# Substitutions in a nanobody directed at a Ras-GEF domain-containing protein

The starting nanobody covered a largely helical surface, with hydrophobic side chains bordered by charged and polar ones, on an N-terminal Ras-GEF domain-containing protein from Percomorphaceae.

Target sequence: TMGSSTLGKAASLDALLVECIHAFDDNGDLHANLLPRTLLLMHRWYVTSTELAGKLLMIYPIWQNKNSCRMTRFWIVTFPAEFNLDLGLIQITEEFREVAAQLGCEEHFKLIDISAM

Starting binder sequence: EVQLVESGGGLVQPGGSLRLSCAASGRTSSILNMAWFRQAPGQEREFVAGIYLKEGITLYADSVRGRFTNSRDNSKNTLYLQMNSLRAEDTAVYYCAALVLRPGGSSSPGRLKFYWGQGTLVTVSS

Modelled complex:
Amino acid sequence: TMGSSTLGKAASLDALLVECIHAFDDNGDLHANLLPRTLLLMHRWYVTSTELAGKLLMIYPIWQNKNSCRMTRFWIVTFPAEFNLDLGLIQITEEFREVAAQLGCEEHFKLIDISAM
Amino acid sequence: EVQLVESGGGLVQPGGSLRLSCAASGRTSSILNMAWFRQAPGQEREFVAGIYLKEGITLYADSVRGRFTNSRDNSKNTLYLQMNSLRAEDTAVYYCAALVLRPGGSSSPGRLKFYWGQGTLVTVSS
């Protein structure tokens, strides 16, 4: 479970990412939770965008967690330039959309739309 | 159409190390992700470690981070799990999984499916 978000020690990137995914409520609202935006602002200091997207792509099909789609959508909307310029990120995002399509999850497929790029 | 064979499990003392292997065969070019899961007696299967194969991007459960490492041999389609600093709570049957993604086309339907190995038992006990 994710009952222990911190134990008084520095959280790993993977743990912070899972916490970001859980920050979205059932309607997709963040309710002033700043963790997703903060992670997206700071991640390039620690990991590539391709690495972050690959982690999201692993999370989604294991648990069919729509909040990984919401996190990805939030990223596309908030920082769209990366999705025009980073070929690895573009490729992983398209694979993510194909996974959503194969699961028949039209809502998730639509969230991960970079076609306006 | 993907077969997975795990090996390397066994009995080890706390603090010890083991290296698990998962050999993938069959239509391996369609594998998007590979992962290790584990299941202890009386518990649900839990994610341990995963890898996005095209870029070697990894993901670890918090309980194993810093102690376990995924790696692979590209030429042989083998996924390894190096397990160090083993603890009693690591005792479980470890399963290799592969997620196959084939996009749909006019002559070939798409496929999204997890394939599973039969598992290898790891026992950490003094």

All structures were computed, and outcomes were estimated from their interfaces rather than measured. Residues are numbered sequentially along each chain, not by an antibody scheme.

Initially, the binder's CDR2 loop lay across target Thr50 to Ile59 and reached Glu95. Its framework covered target Ile62 and Trp63, and its CDR3 loop met target Pro61, Ile62 and the stretch from Glu98 to Leu103. Each trial altered the incumbent, the best binder up to that point.

Trial 1. Once T58I, R102Y and L112R were introduced, the nanobody became a far weaker predicted binder. No reliable binding position emerged. Binder Thr58 and Arg102 had formed backbone hydrogen bonds, while Leu112 had rested against target Val99, Gln102 and Leu103. A charge may have suited that largely hydrophobic patch poorly, although no substitution was isolated.

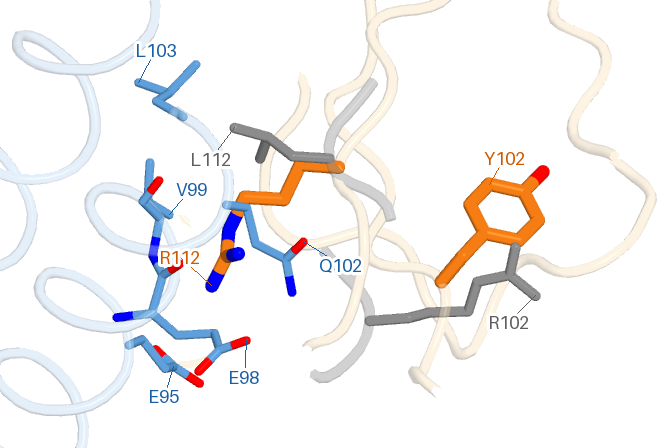
L112R and R102Y, overlaid on the earlier pose, with old side chains gray, new ones orange, and target Glu98, Val99, Gln102 and Leu103 blue. Here and below, any dashes link polar atoms that lie close in one sampled model; some don't hold up in repeat predictions, and the text doesn't count them.

Trial 2. Judged against the incumbent, S107R conferred improved predicted binding and was carried forward. Neither side chain at this CDR3 position touched the target consistently, suggesting an indirect effect. Binder Arg111 and Leu112 gained backbone hydrogen bonds with target Gln102, and binder Tyr52 reached target Met58, while binder Pro103 and Gly104 released target Glu98.

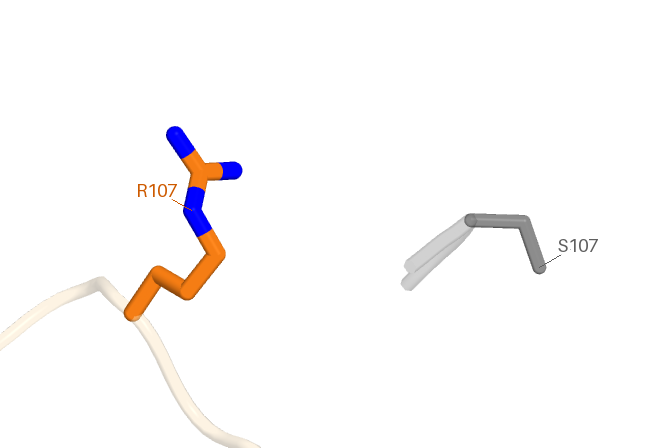
S107R, with the old binder overlaid on the new pose and no target residue near enough to draw.

Trial 3. The complex with the L101G variant was predicted to hold together far less tightly than the incumbent's. CDR3 Leu101 had packed against target Glu98, Val99 and Gln102, and without it the binder could not be placed reliably. Lost packing and greater loop flexibility probably mattered in this sequence background.

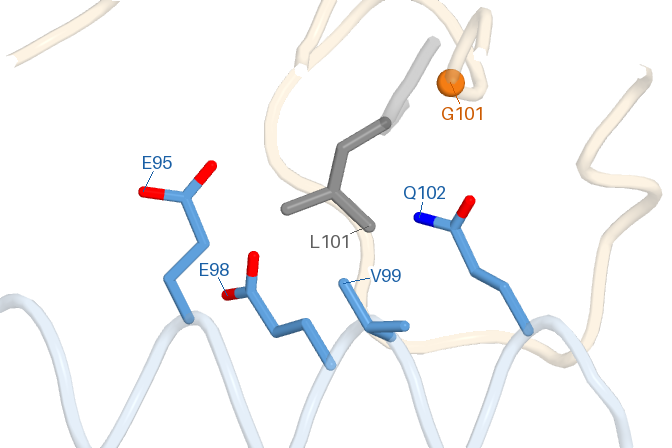
L101G beside target Glu95, Glu98, Val99 and Gln102.

Trial 4. Y52S, G105S and F114D appeared to impair modelled binding severely, leaving the binder's position uncertain. CDR2 Tyr52 had contacted target Leu57, Met58 and Ile92 and hydrogen-bonded to Glu95. In CDR3, Phe114 had covered target Pro61 and Ile62, whereas Gly105 made little contact. Exchanging both aromatic rings for small polar groups plausibly removed important packing.

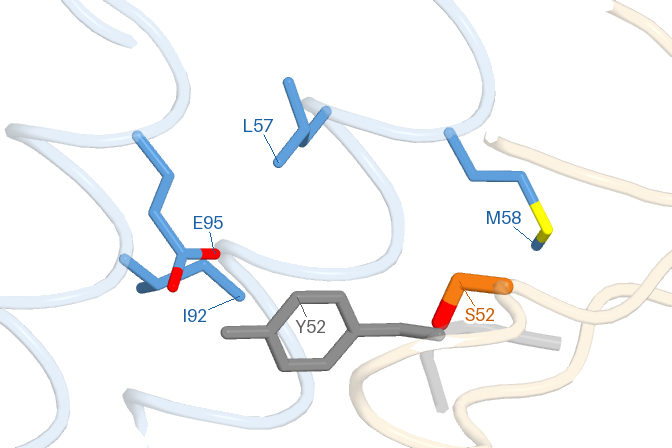
Y52S beside target Leu57, Met58, Ile92 and Glu95.

Trial 5. With E55R, L101G and G110D, predicted binding went up, and all three were retained. CDR2 Arg55 kept the contact with target Thr50, added Ile92 and formed a salt bridge with Glu95. Reversing a negative charge near that glutamate offered a likely explanation, since binder Gly101 only grazed the target and Asp110 made no persistent contact. L101G, damaging alone, was tolerated in this combination.

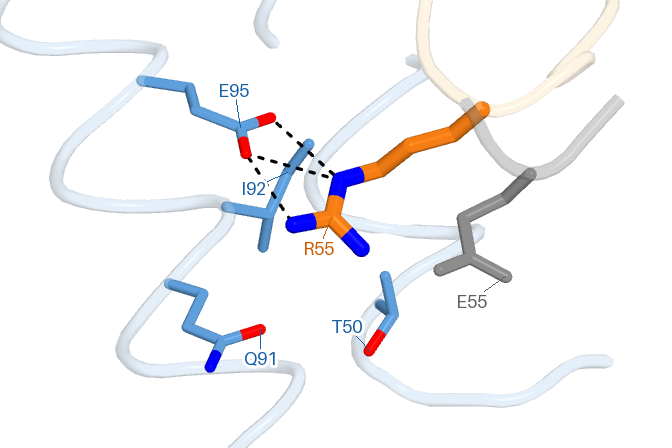
E55R beside target Thr50, Gln91, Ile92 and Glu95.

Trial 6. Once L112F was introduced, the nanobody became a weaker binder in the prediction. The CDR3 ring kept leucine's contacts with target Gln102 and Leu103 but lost Val99. Binder Arg102 also lost its backbone hydrogen bond to target Gln102, suggesting that this version of the loop accommodated the extra bulk poorly.

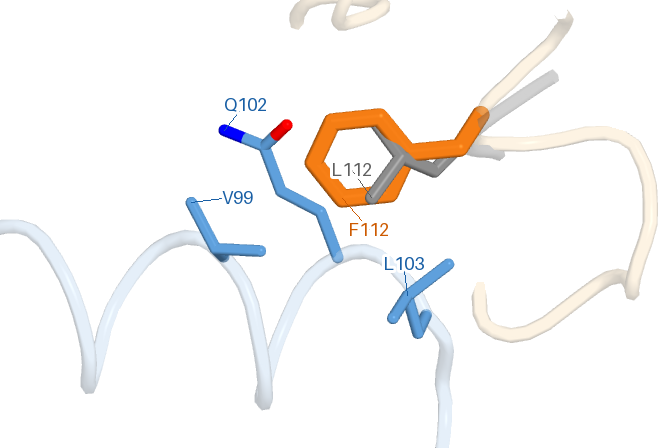
L112F beside target Val99, Gln102 and Leu103.

Trial 7. Relative to the incumbent, I51V, L99R and R102H greatly diminished predicted binding. Binder Val51 stayed marginal, His102 kept a backbone bond, and Arg99 added a hydrogen bond to the backbone of target Pro61. These local contacts did not explain the decline, which may have reflected CDR2 losing contacts with target Thr50, Met58 and Ile92.

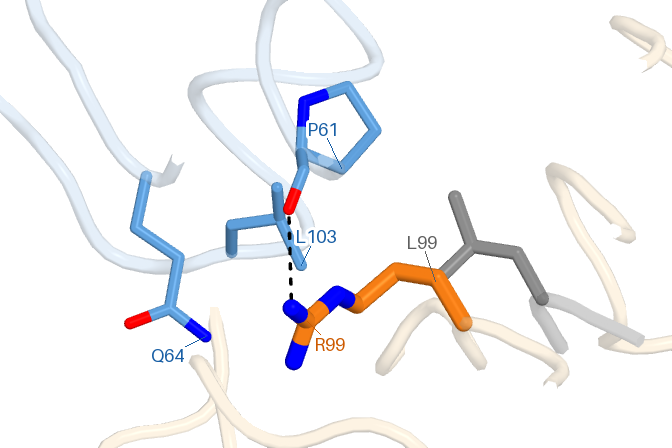
L99R beside target Pro61, Gln64 and Leu103.

Trial 8. The variant carrying L99V, S108F and L112F formed a tighter predicted complex and became the incumbent. Binder Val99 stayed on target Pro61. Where serine had scarcely made contact, binder Phe108 packed against target Ala101, Cys105, Glu106 and Phe109, with a backbone bond to Ala101. Binder Phe112 now lay against target Tyr60, Pro61, Gln64, Leu103 and Gly104. CDR3 had apparently rearranged, offering a different site to a ring that had been unfavorable alone.

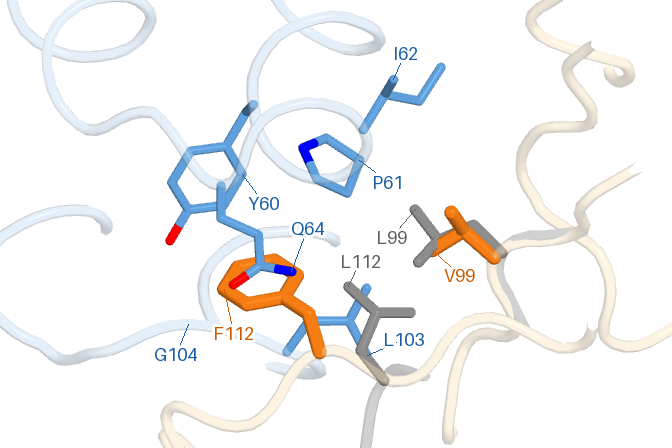
L112F and L99V near target Tyr60, Pro61, Gln64 and Leu103, with the old binder overlaid on the new pose.

Trial 9. R102K, F112P and F114Y appeared to impair computed binding greatly. Binder Pro112 retained only target Leu103 from the ring's broad footprint, and binder Lys102 lacked arginine's backbone bond to target Gln102. New hydrogen bonds from binder Tyr114 to target Pro61 and Gln64 seemingly could not compensate.

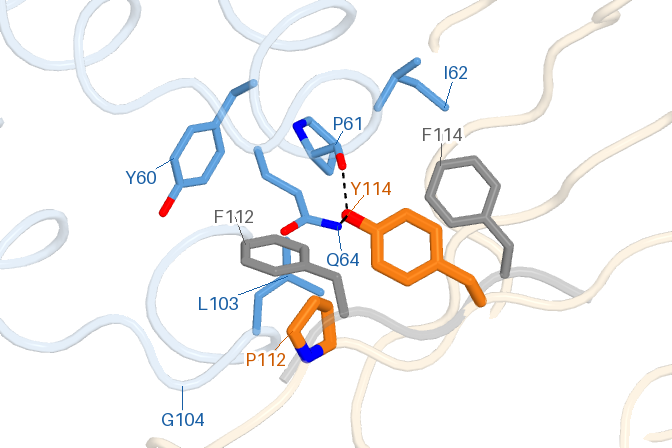
F112P and F114Y beside target Tyr60, Pro61, Ile62, Gln64 and Leu103.

Trial 10. With Y52F, I57V and L59E, expected binding went down sharply, and no dependable complex was obtained. Within CDR2, Phe52 lacked the hydroxyl for bonding to target Glu95, and Val57 offered less bulk toward target Glu51 and Gly54. Binder Glu59 put a negative charge where leucine had contacted target Asp14, Lys55, Met58 and Ile59, possibly repelling the aspartate.

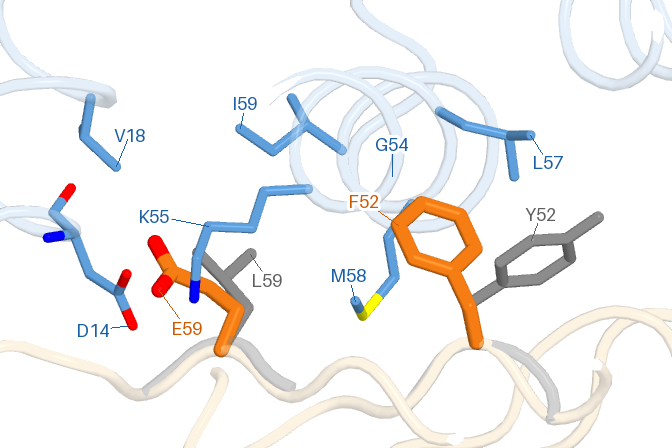
Y52F and L59E, overlaid on the earlier pose, near target Asp14, Lys55, Leu57, Met58 and Ile59.

Trial 11. Once Y52F, G101A and P103L were introduced, the nanobody became a much weaker predicted binder with no well-defined placement. Losing the tyrosine's hydrogen bond to target Glu95 was again a possible cause. However, replacing binder Gly101 and Pro103, both near target Gln102, could also have altered the shape of CDR3.

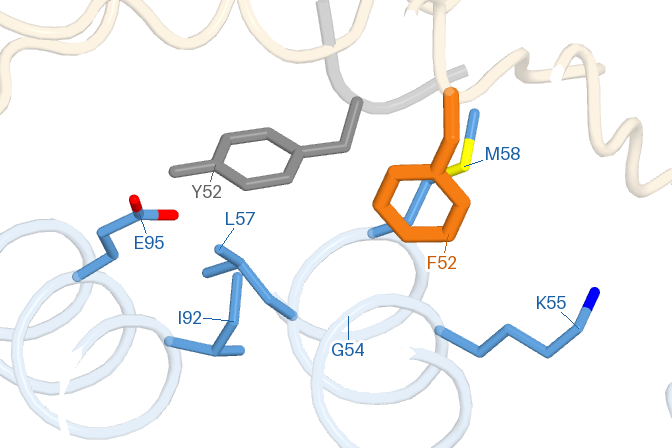
Y52F beside target Leu57, Met58, Ile92 and Glu95.

Trial 12. Judged against the incumbent, G50D, V100F and R102N conferred much poorer predicted binding. Contacts at binder positions 100 and 102 were unchanged. CDR2 Asp50, however, pressed against target Met58 and Ile62, where glycine had only brushed Met58. Shielding a carboxylate from water against hydrophobic side chains was probably costly.

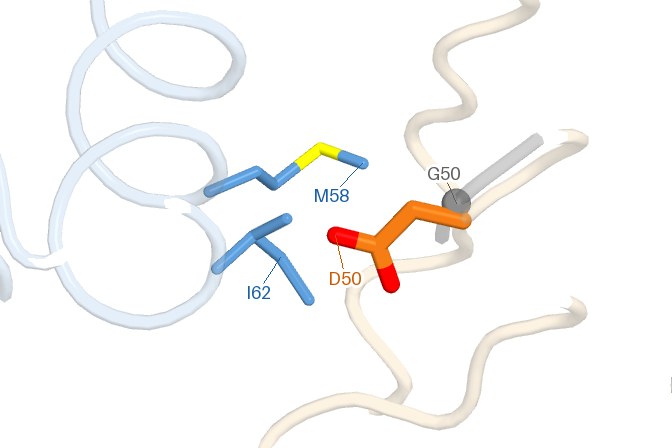
G50D beside target Met58 and Ile62.

Trial 13. The complex with the L32V, R55F and F114W variant was modelled as far less tight than the incumbent's. Binder Phe55 preserved packing against target Thr50 and Ile92 but lost the salt bridge to Glu95, suggesting that charge mattered here. CDR1 Val32 remained peripheral. Binder Trp114 gained contact with target Pro61, while framework Phe37 left target Ile62.

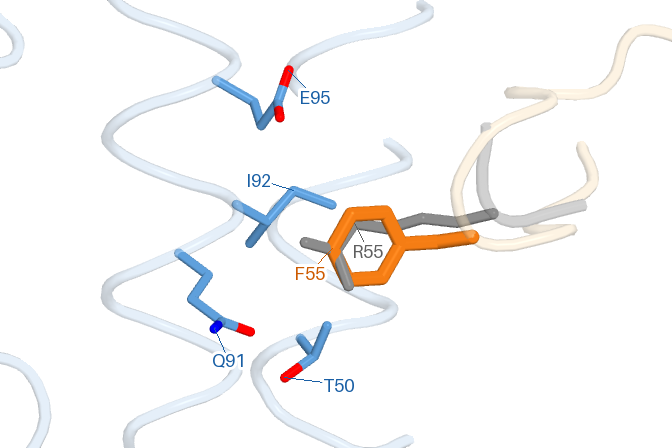
R55F beside target Thr50, Gln91, Ile92 and Glu95.

Trial 14. Y52A, I57Y and T58I appeared to weaken predicted binding drastically, and the complex could not be modelled with confidence. Alanine removed both the ring and the hydroxyl of binder Tyr52. Binder Tyr57 may also have been too large for isoleucine's place against target Glu51 and Gly54. Binder Thr58 had contributed a backbone bond to target Lys55.

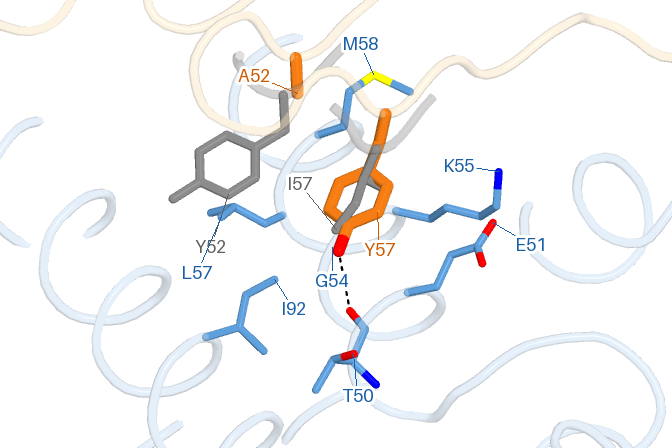
I57Y and Y52A beside target Glu51, Gly54, Leu57, Met58 and Ile92.

Trial 15. With G50L, K54T and F108Y, computed binding fell steeply, and the binder sat differently. Binder Leu50 packed against target Leu57 and Met58, binder Thr54 lost lysine's salt bridge to target Glu95, and binder Tyr108 had no lasting contact. The altered placement made it unclear which losses were causes and which were consequences.

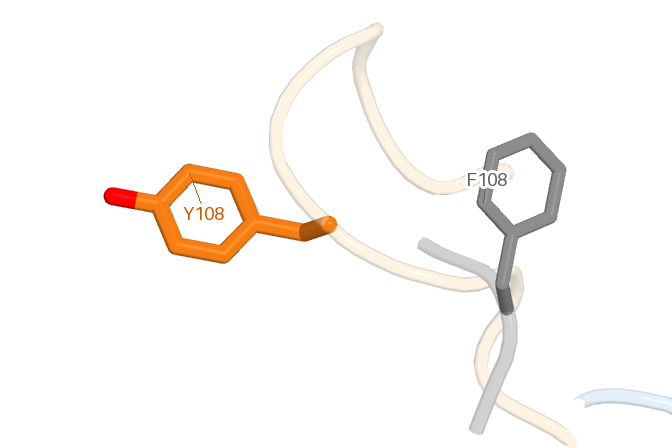
F108Y, with the old binder overlaid on the new pose and no target residue near enough to draw.

Trial 16. Once R55K, L59S and R107D were introduced, the nanobody became a far weaker predicted binder, without a trustworthy orientation. Binder Lys55 conserved the charge that had paired with target Glu95, and binder Arg107 had been peripheral. The likeliest cause was therefore the loss of leucine's packing against target Asp14, Lys55, Met58 and Ile59, although position 107 had mattered before without steady contact.

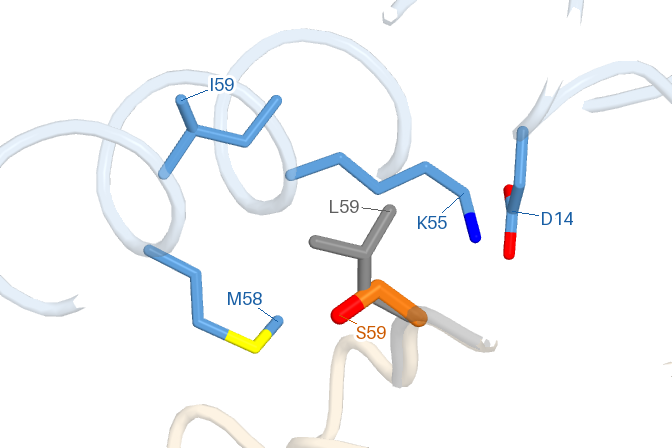
L59S, overlaid on the earlier pose, near target Asp14, Lys55, Met58 and Ile59.

Trial 17. Compared with the incumbent, L59V, D110R and F114Q diminished predicted binding. Binder Val59, still hydrophobic, kept leucine's partners. Binder Arg110 lost backbone bonds with target Leu103 and Gly104, and binder Gln114 traded packing on target Ile62 for hydrogen bonds. The salt bridge from binder Lys54 to target Glu95 also disappeared, so several losses could have contributed.

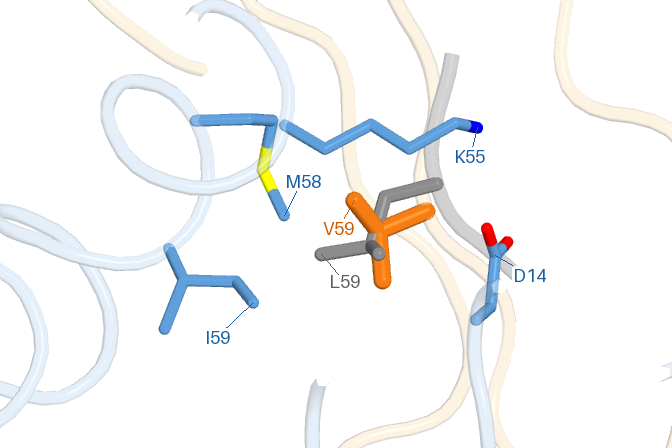
L59V beside target Asp14, Lys55, Met58 and Ile59.

Trial 18. The complex with the V99N variant was predicted to be about as tight as the incumbent's, and valine was retained. Both side chains rested against target Pro61, suggesting that this CDR3 position tolerated a compact polar residue.

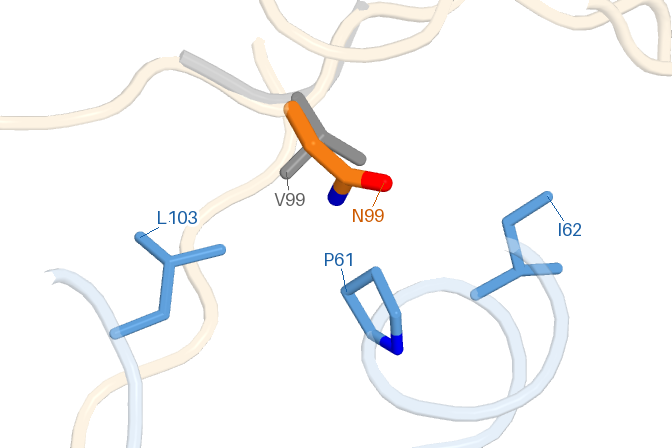
V99N beside target Pro61, Ile62 and Leu103.

The best design was that of trial 8, which carried E55R, L99V, L101G, S107R, S108F, G110D and L112F. It was predicted to bind far better than the starting nanobody, through a confidently modelled interface.

Final binder sequence: EVQLVESGGGLVQPGGSLRLSCAASGRTSSILNMAWFRQAPGQEREFVAGIYLKRGITLYADSVRGRFTNSRDNSKNTLYLQMNSLRAEDTAVYYCAAVVGRPGGSRFPDRFKFYWGQGTLVTVSS

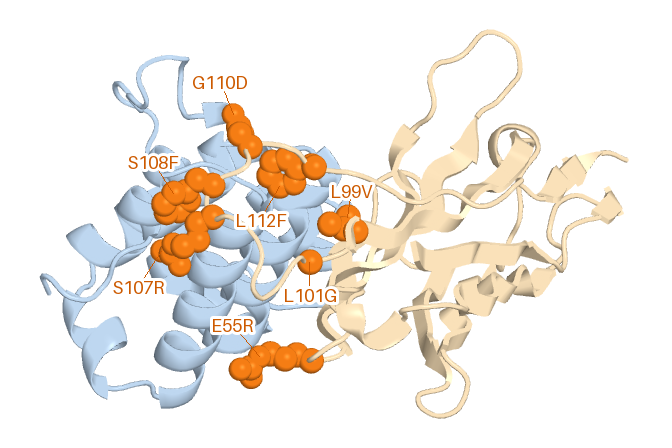
The final complex, with the target pale blue, the binder pale orange and side chains differing from the start as orange spheres.

In CDR2, the predictions favored Tyr52 and positively charged Lys54 and Arg55 around target Glu95, with hydrophobic Leu59 against target Met58 and Ile59. Every variant lacking Tyr52, or polar at binder position 59, lost a reliable placement, although each carried other substitutions. Framework Phe37 and Phe47, never varied, covered the patch at target Ile62 and Trp63.

In CDR3, the predictions favored Arg107, a compact residue at position 99, and aromatic Phe108 and Phe112 in combination, alongside backbone hydrogen bonds to target Ala101 through Gly104. Binder Phe114 remained against target Ile62. They disfavored designs that enlarged binder Gly50, placed charges against hydrophobic patches, or gave up aromatic packing or the bonds to target Glu95. Preferences at binder positions 101 and 112 depended on the accompanying substitutions.